User: My target is a Vibrio type III secretion protein: MSPFSISVFHCELERTGNTVSKRQIDAAIRTNRRESRLRERVAKILRQARAGREHAHQQADEIIRSAQEKAQSLELSWRAKAEQQAIEDSVTWLVQESDIESQLIDGAREQIRQQVRAVVEQWAVEQDVSQFLIKRLTDQVCQQTKKQSLNVKVSRERFAEVEAVLGDQVTVKIDPNLNDTQAELESKSLIVRIDLQQQLDVLLNSFSHDEQPNEMASVGARL

My starting design is a 90-residue minibinder: MSEELREEIAEIIEELSPEEADEIAEKIARILREEFGATPEEIVEVFADNLKRALTHYMADPDDPKARRYLKNSVKAFVRAYARYLRANS

Structure prediction before any mutation:
Amino acid sequence: MSPFSISVFHCELERTGNTVSKRQIDAAIRTNRRESRLRERVAKILRQARAGREHAHQQADEIIRSAQEKAQSLELSWRAKAEQQAIEDSVTWLVQESDIESQLIDGAREQIRQQVRAVVEQWAVEQDVSQFLIKRLTDQVCQQTKKQSLNVKVSRERFAEVEAVLGDQVTVKIDPNLNDTQAELESKSLIVRIDLQQQLDVLLNSFSHDEQPNEMASVGARL
Amino acid sequence: MSEELREEIAEIIEELSPEEADEIAEKIARILREEFGATPEEIVEVFADNLKRALTHYMADPDDPKARRYLKNSVKAFVRAYARYLRANS
């Protein structure tokens, strides 16, 4: 705040009575305009510097957040597969935590585990598991928000179906080393592998093994 | 058992919070038994069909937290229903 004179101009004017010369007024106006232009220029430079610093800070934060999200997503995927396998290997966890569990014998736990496995096996026989491949690829393509080239590699058997669905969005190629439940999505920054049969095998094995003491003890030690 | 009823049960199980999952099999089984006259075998079949639905959701998008929660809830519900069936036939 400027505590000076009653005029809008903060300058020293020589006043004699009620008159000030036109030359003094004109000089004061020019000085005030020059100061206003300098203030505007300095303010513009400061705003540009602050905007540039803020933009660089925001870009750095976004890069870190994006990398943390990708790393967390990958870690969660591996952790989820391991945890789901351990939990579903051990339906005894659910039985042990219920009032019904306290009245069941050990043979009933194994019988329950085998029934869960039987349901999963029946489902797997009823499904063409490879048909989830297109759904998974479509979702992965939609998750790629960066403007970058995407290559999808599939088996010869799946090429026509995948090309028809995704050929407008990605380059679809045949990889002779892939079977018809496998696919690979490539970009400049990452490779995503999809193996539906491997995923199903992991799930089925989680319900078929009765050797749980080491895995249960390891999980319990981490609690 | 009607397909509409099975779909309603699946929607309920899909929407449950983790805190509610432990009681869901008993609540649904009671409704099936008391209001629809379901046998223990039919109740197990309802939860088996629901588990298959959850498996389909999981295999389509295994990284979706909702699909993972739905599968976990569906396994819990099936286990409880089957355990009750075993006790009823012991």

What does the site look like?

Expert: It is largely helical, with hydrophobic target residues such as Ile112, Val119, Trp123 and Phe132 among polar ones such as Gln115, Glu126 and Arg136. The binder meets it with helices 3 and 4 and the loop between them. Every structure and outcome here is computed, not measured.

User: P62D/Y82F/L86I: good idea or bad idea for binding?

Expert: Neither, really. Predicted binding holds steady. In the binder's loop, Asp62 keeps proline's neighbours, adding a salt bridge to target Arg136 and a hydrogen bond to Gln199. On helix 4, Phe82 still touches target Ile112 and Gln115 and adds Gln111, while Ile86 keeps leucine's contacts. The new interactions bring no net gain, so the starting design stays.

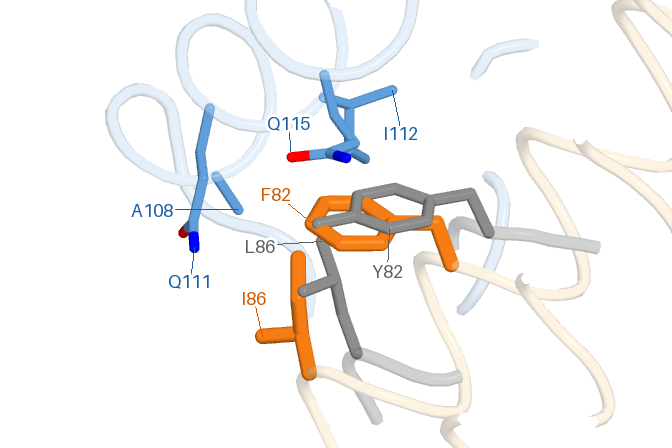
Y82F/L86I near target Gln111, Ile112 and Gln115, with old side chains gray, new ones orange and target residues blue. Only one of the repeated predictions is pictured each time, with dashes for its possible hydrogen bonds; the text goes by what most predictions agree on, which may be fewer bonds.

User: Is A48R/K52I/F78N an upgrade?

Expert: No, a large predicted downgrade. Binder Ala48 and Lys52 on helix 3 and Phe78 on helix 4 all rest against target Val119, and the lysine also bonds with target Gln122 and Glu126. The variant has no reliable bound position. Crowding from arginine, a lost salt bridge or lost aromatic packing could each contribute.

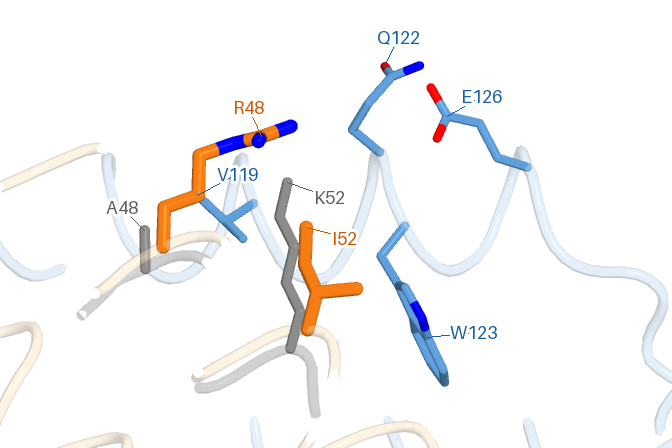
K52I/A48R beside target Val119, Gln122, Trp123 and Glu126.

User: Would ordering L71V/Y82S/R84F give me a better binder than I have now?

Expert: No, a worse one is predicted. On helix 4, Val71 picks up target Leu94, while position 84 stays out of contact. Ser82 still touches target Ile112 and hydrogen-bonds to Gln115, but probably cannot replace the tyrosine ring's broad surface. The pose shifts, and fresh contacts with target Arg39, Leu46 and Arg53 do not make up the difference.

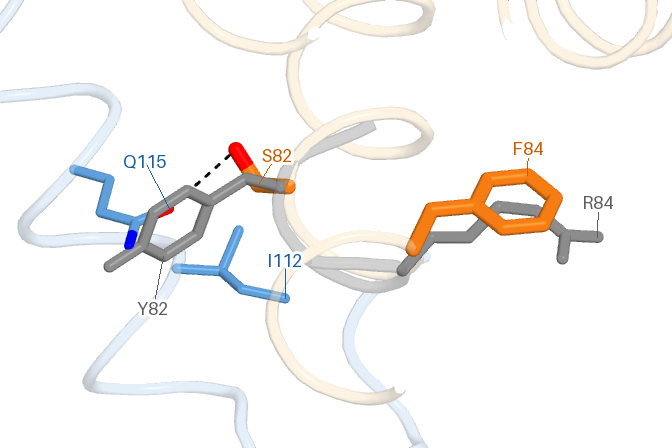
Y82S/R84F with target Ile112 and Gln115, the old binder overlaid on the new pose.

User: Is L55Y a good idea or a bad one?

Expert: A bad one; predicted binding drops sharply. Leu55 on binder helix 3 nestles against target Val120 and Trp123, and with tyrosine no convincing complex emerges. That hydrophobic spot probably lacks room for a larger ring with a polar tip.

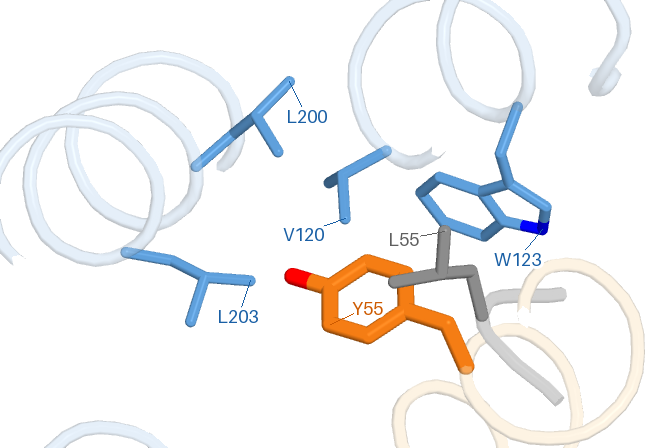
L55Y among target Val120, Trp123, Leu200 and Leu203.

User: Is V75M an upgrade?

Expert: No, more of a sidegrade in the prediction. Val75 on binder helix 4 touches target Leu94; the longer methionine instead meets target Val116 and Phe207 in a shifted pose. It seems an even trade of hydrophobic contacts, so valine stays.

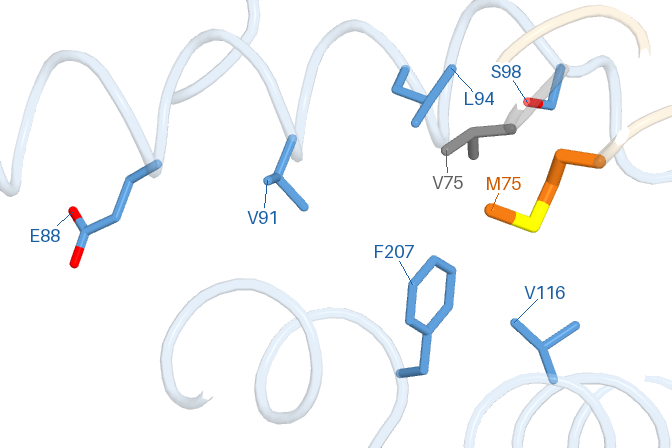
V75M with target Leu94, Val116 and Phe207.

User: Would ordering L51V get me a better binder?

Expert: No, an equivalent one is expected. Either side chain on binder helix 3 touches target Val119, although the pose moves. A shorter hydrophobic residue apparently suffices, but offers no advantage.

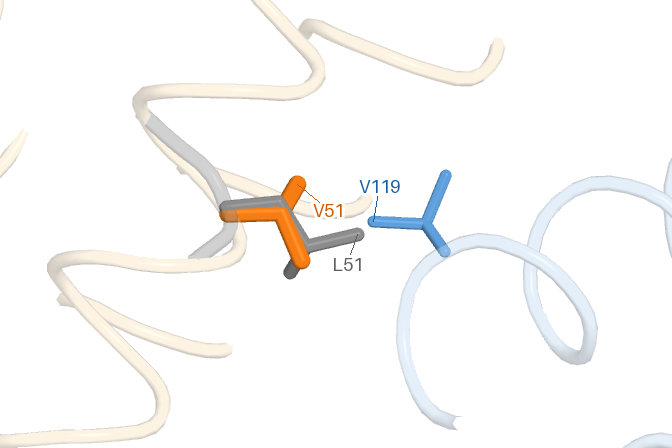
L51V beside target Val119, the old binder overlaid on the new pose.

User: K52F/Y82S/R84H: good or bad for binding?

Expert: Bad; modelled affinity falls. Binder Phe52 retains the packing and the backbone hydrogen bond with target Trp123, but loses lysine's salt bridge to Glu126 and hydrogen bond to Gln122. Binder Ser82 trades ring packing for a hydrogen bond to target Gln115. Binder position 84 remains uninvolved, and Ala48 slips off target Val119. Both rounds containing Y82S fare worse, which casts suspicion on it without isolating it.

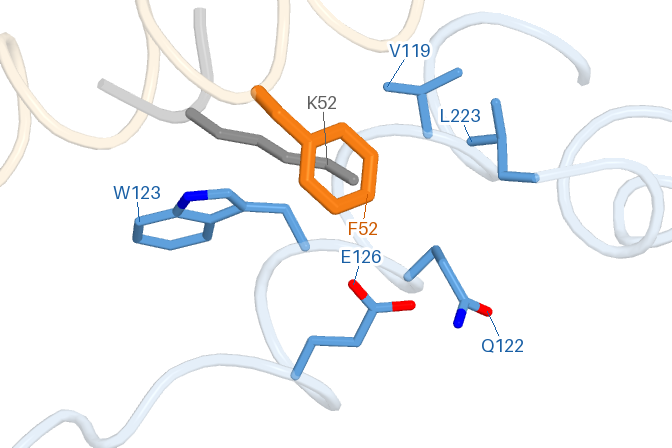
K52F with target Val119, Gln122, Trp123 and Glu126.

User: Does P62L count as an upgrade?

Expert: No, a predicted downgrade. Leucine keeps the loop's contacts with target Arg136 and Gln199 and adds Ile87, but the pose shifts and binder Met59 loses target Gln199. Proline restricts the backbone, so it may help position the loop. Aspartate is tolerated in the first round, perhaps because its polar bonds or the accompanying mutations compensate.

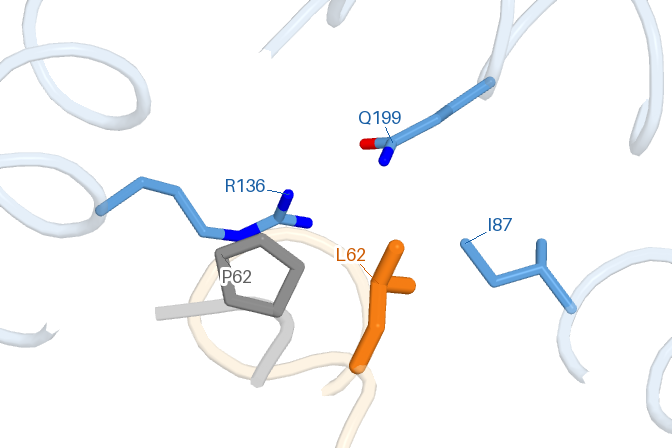
P62L with target Ile87, Arg136 and Gln199.

User: Would I get a better binder by ordering R68H?

Expert: No, the prediction is an equivalent one. Neither residue at this helix 4 position touches the target consistently, which may explain the tolerance. The pose shifts and binder Leu86 loses target Ile112 at no evident cost. The start remains the best design so far.

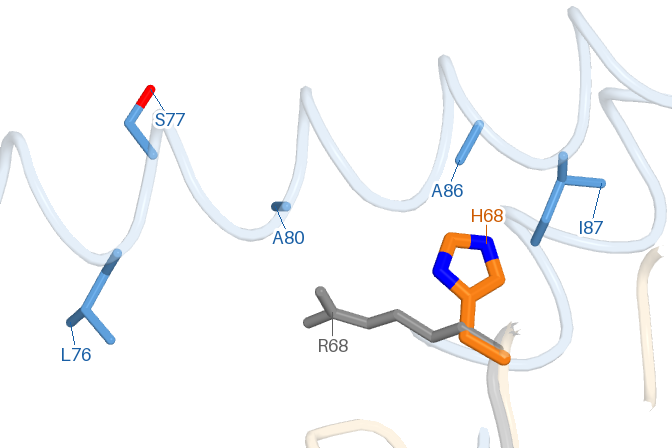
R68H with target Leu76, Ser77, Ala80, Ala86 and Ile87.

User: M59F: good idea or bad idea?

Expert: Good idea, predicted affinity rises. Met59 on binder helix 3 lies against target Trp123, Phe132 and Gln199. Phenylalanine keeps those and, as the pose adjusts, adds target Leu200 and a backbone hydrogen bond to Arg136. A rigid ring probably fills this aromatic, largely hydrophobic patch better than a flexible chain. This becomes the best design so far.

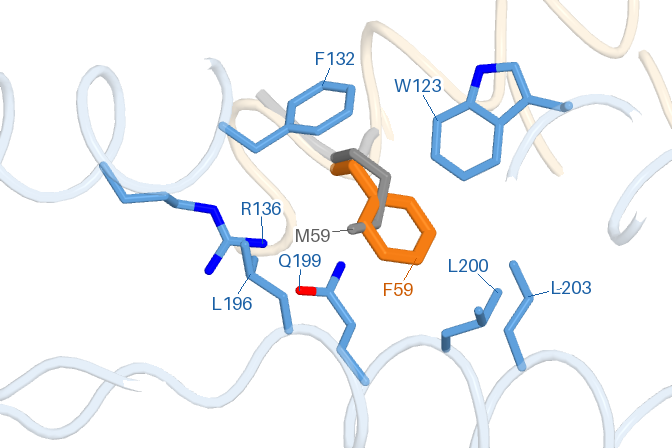
M59F among target Trp123, Phe132, Arg136, Gln199 and Leu200, the old binder overlaid on the new pose.

User: From there, is F59R an upgrade?

Expert: No, a steep predicted downgrade. The ring against target Trp123, Phe132 and Leu200 is gone, and the binder can no longer be placed with confidence. Burying a positive charge there, close to target Arg136, is probably costly.

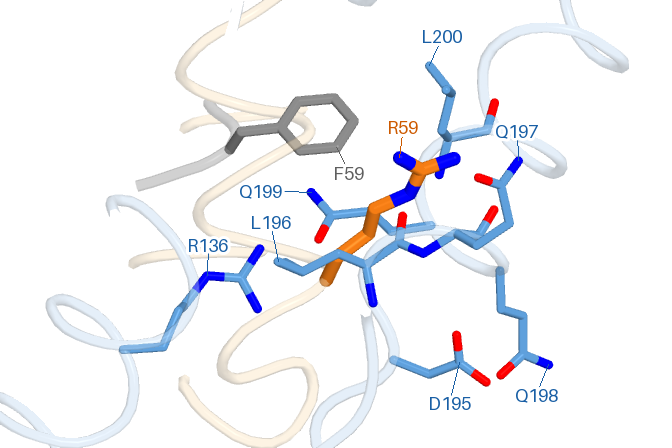
F59R overlaid on the earlier pose, with target Arg136, Leu196, Gln199 and Leu200.

User: Would ordering E8R/I31M/E35M improve on what I have?

Expert: No, expect an equivalent binder. Position 8 is on binder helix 1, and 31 and 35 are on helix 2. None holds a target contact before or after, which fits the unchanged result.

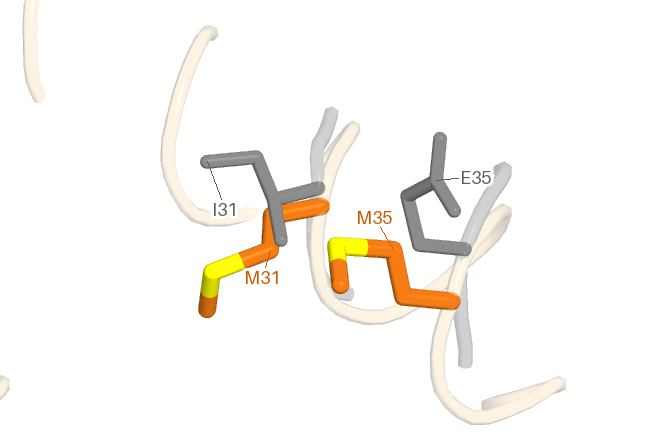
I31M/E35M, the old binder overlaid on the new pose, with no target residue near enough to draw.

User: What about F59M/A60L/R84E, good idea or bad?

Expert: Neither; computed binding stays level. Back as methionine, binder residue 59 loses target Leu200 and meets Leu196. Next door, Leu60 keeps alanine's contact with target Phe132 and reaches Lys135, while binder Glu84 stays uninvolved. Since methionine alone trails phenylalanine, the longer residue at 60 may be compensating. The M59F design remains the best so far.

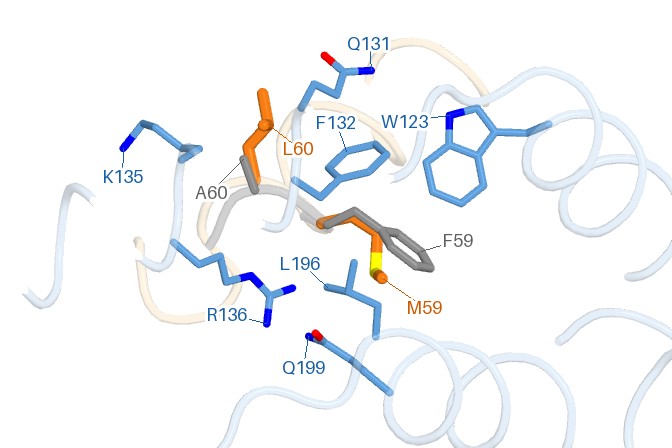
F59M/A60L with target Trp123, Phe132, Lys135 and Leu196.

User: Is I31L/F59K/D61N an upgrade?

Expert: No, a severe predicted downgrade, with no dependable bound arrangement. Binder Ile31 and loop residue Asp61 have no stable target contacts beforehand, whereas Phe59 sits against target Trp123 and Phe132. Lysine there is the likeliest cause, echoing arginine, though this round does not separate the mutations.

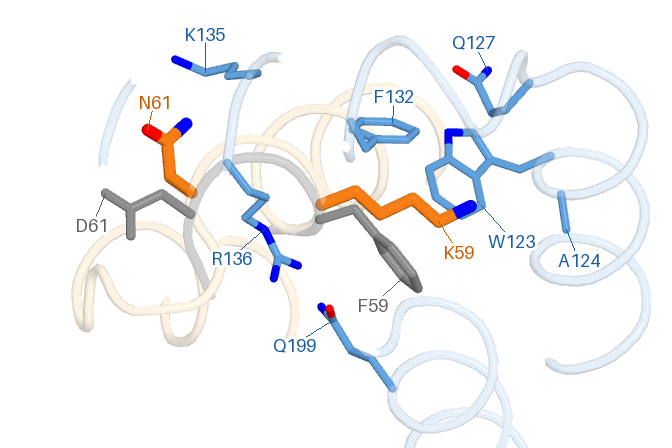
F59K/D61N overlaid on the earlier pose, with target Trp123, Phe132, Lys135 and Arg136.

User: Would ordering E14R/G37D/A60E give me a better binder?

Expert: Yes, a better one is predicted. On helix 3, Glu60 keeps alanine's contact with target Phe132 and extends to Lys135 as the pose shifts. A negative charge may suit that lysine, although no salt bridge appears. Binder positions 14, on helix 1, and 37, in a loop, make no lasting target contact either way. Glu60 is the plausible contributor, but it is not tested alone. All three mutations carry forward with Phe59.

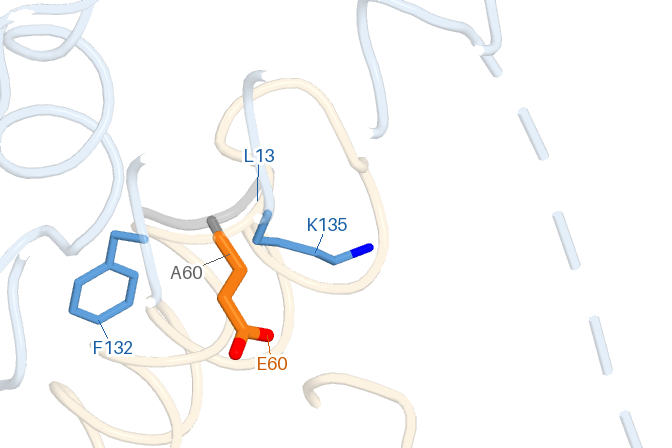
A60E with target Phe132 and Lys135, the old binder overlaid on the new pose.

User: K72M: good idea or bad idea for binding?

Expert: Neither, really. Modelled binding is about the same. In the best design so far, Lys72 on helix 4 touches target Trp93 and Leu94 and forms a salt bridge with Glu97. Methionine gives these up for target Asp89 in a shifted pose. The contacts do not explain why that costs so little. Lysine stays.

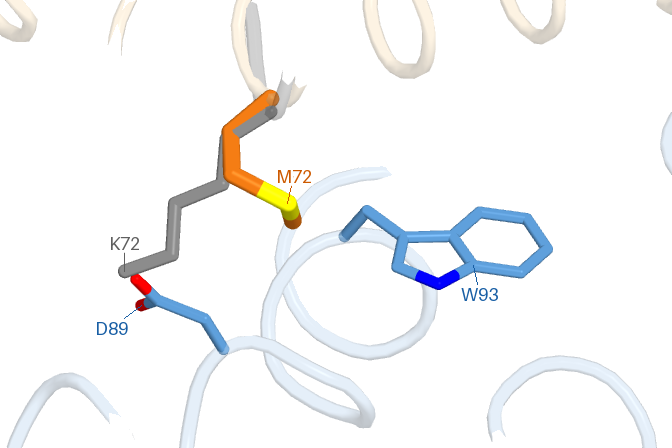
K72M with target Asp89 and Trp93, the old binder overlaid on the new pose.

User: Which design is best overall?

Expert: The one carrying E14R/G37D/M59F/A60E, which has a confidently modelled interface and is predicted to bind far better than the start: MSEELREEIAEIIRELSPEEADEIAEKIARILREEFDATPEEIVEVFADNLKRALTHYFEDPDDPKARRYLKNSVKAFVRAYARYLRANS

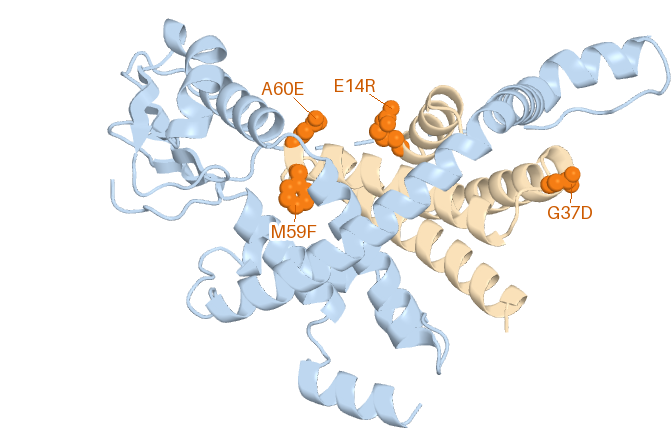
The final complex, with the target pale blue, the binder pale orange and side chains that differ from the start as orange spheres.

User: So what does this target want from a binder?

Expert: The predictions favor a hydrophobic centre on binder helix 3: phenylalanine at 59 against target Trp123, Phe132 and Leu200, leucine at 55 against target Val120 and Trp123, and leucine or valine at 51 against target Val119. Around it, they favor keeping binder Lys52 paired with target Glu126, Thr56 hydrogen-bonded to target Trp123, and Pro62 in the loop. Glutamate at 60, reaching target Lys135, also looks useful. On helix 4, they favor aromatic rings at 78 and 82 over the target stretch from Ile112 to Val119. The evidence for binder positions 52, 60, 78 and 82 comes from combined mutations, and for 56 from contacts alone.

They argue against a positive charge at binder position 59, tyrosine at 55, leucine at 62 and probably serine at 82. Extra contacts alone do not ensure better predicted binding; side chains whose size and chemistry suit their patch of the target appear to matter more.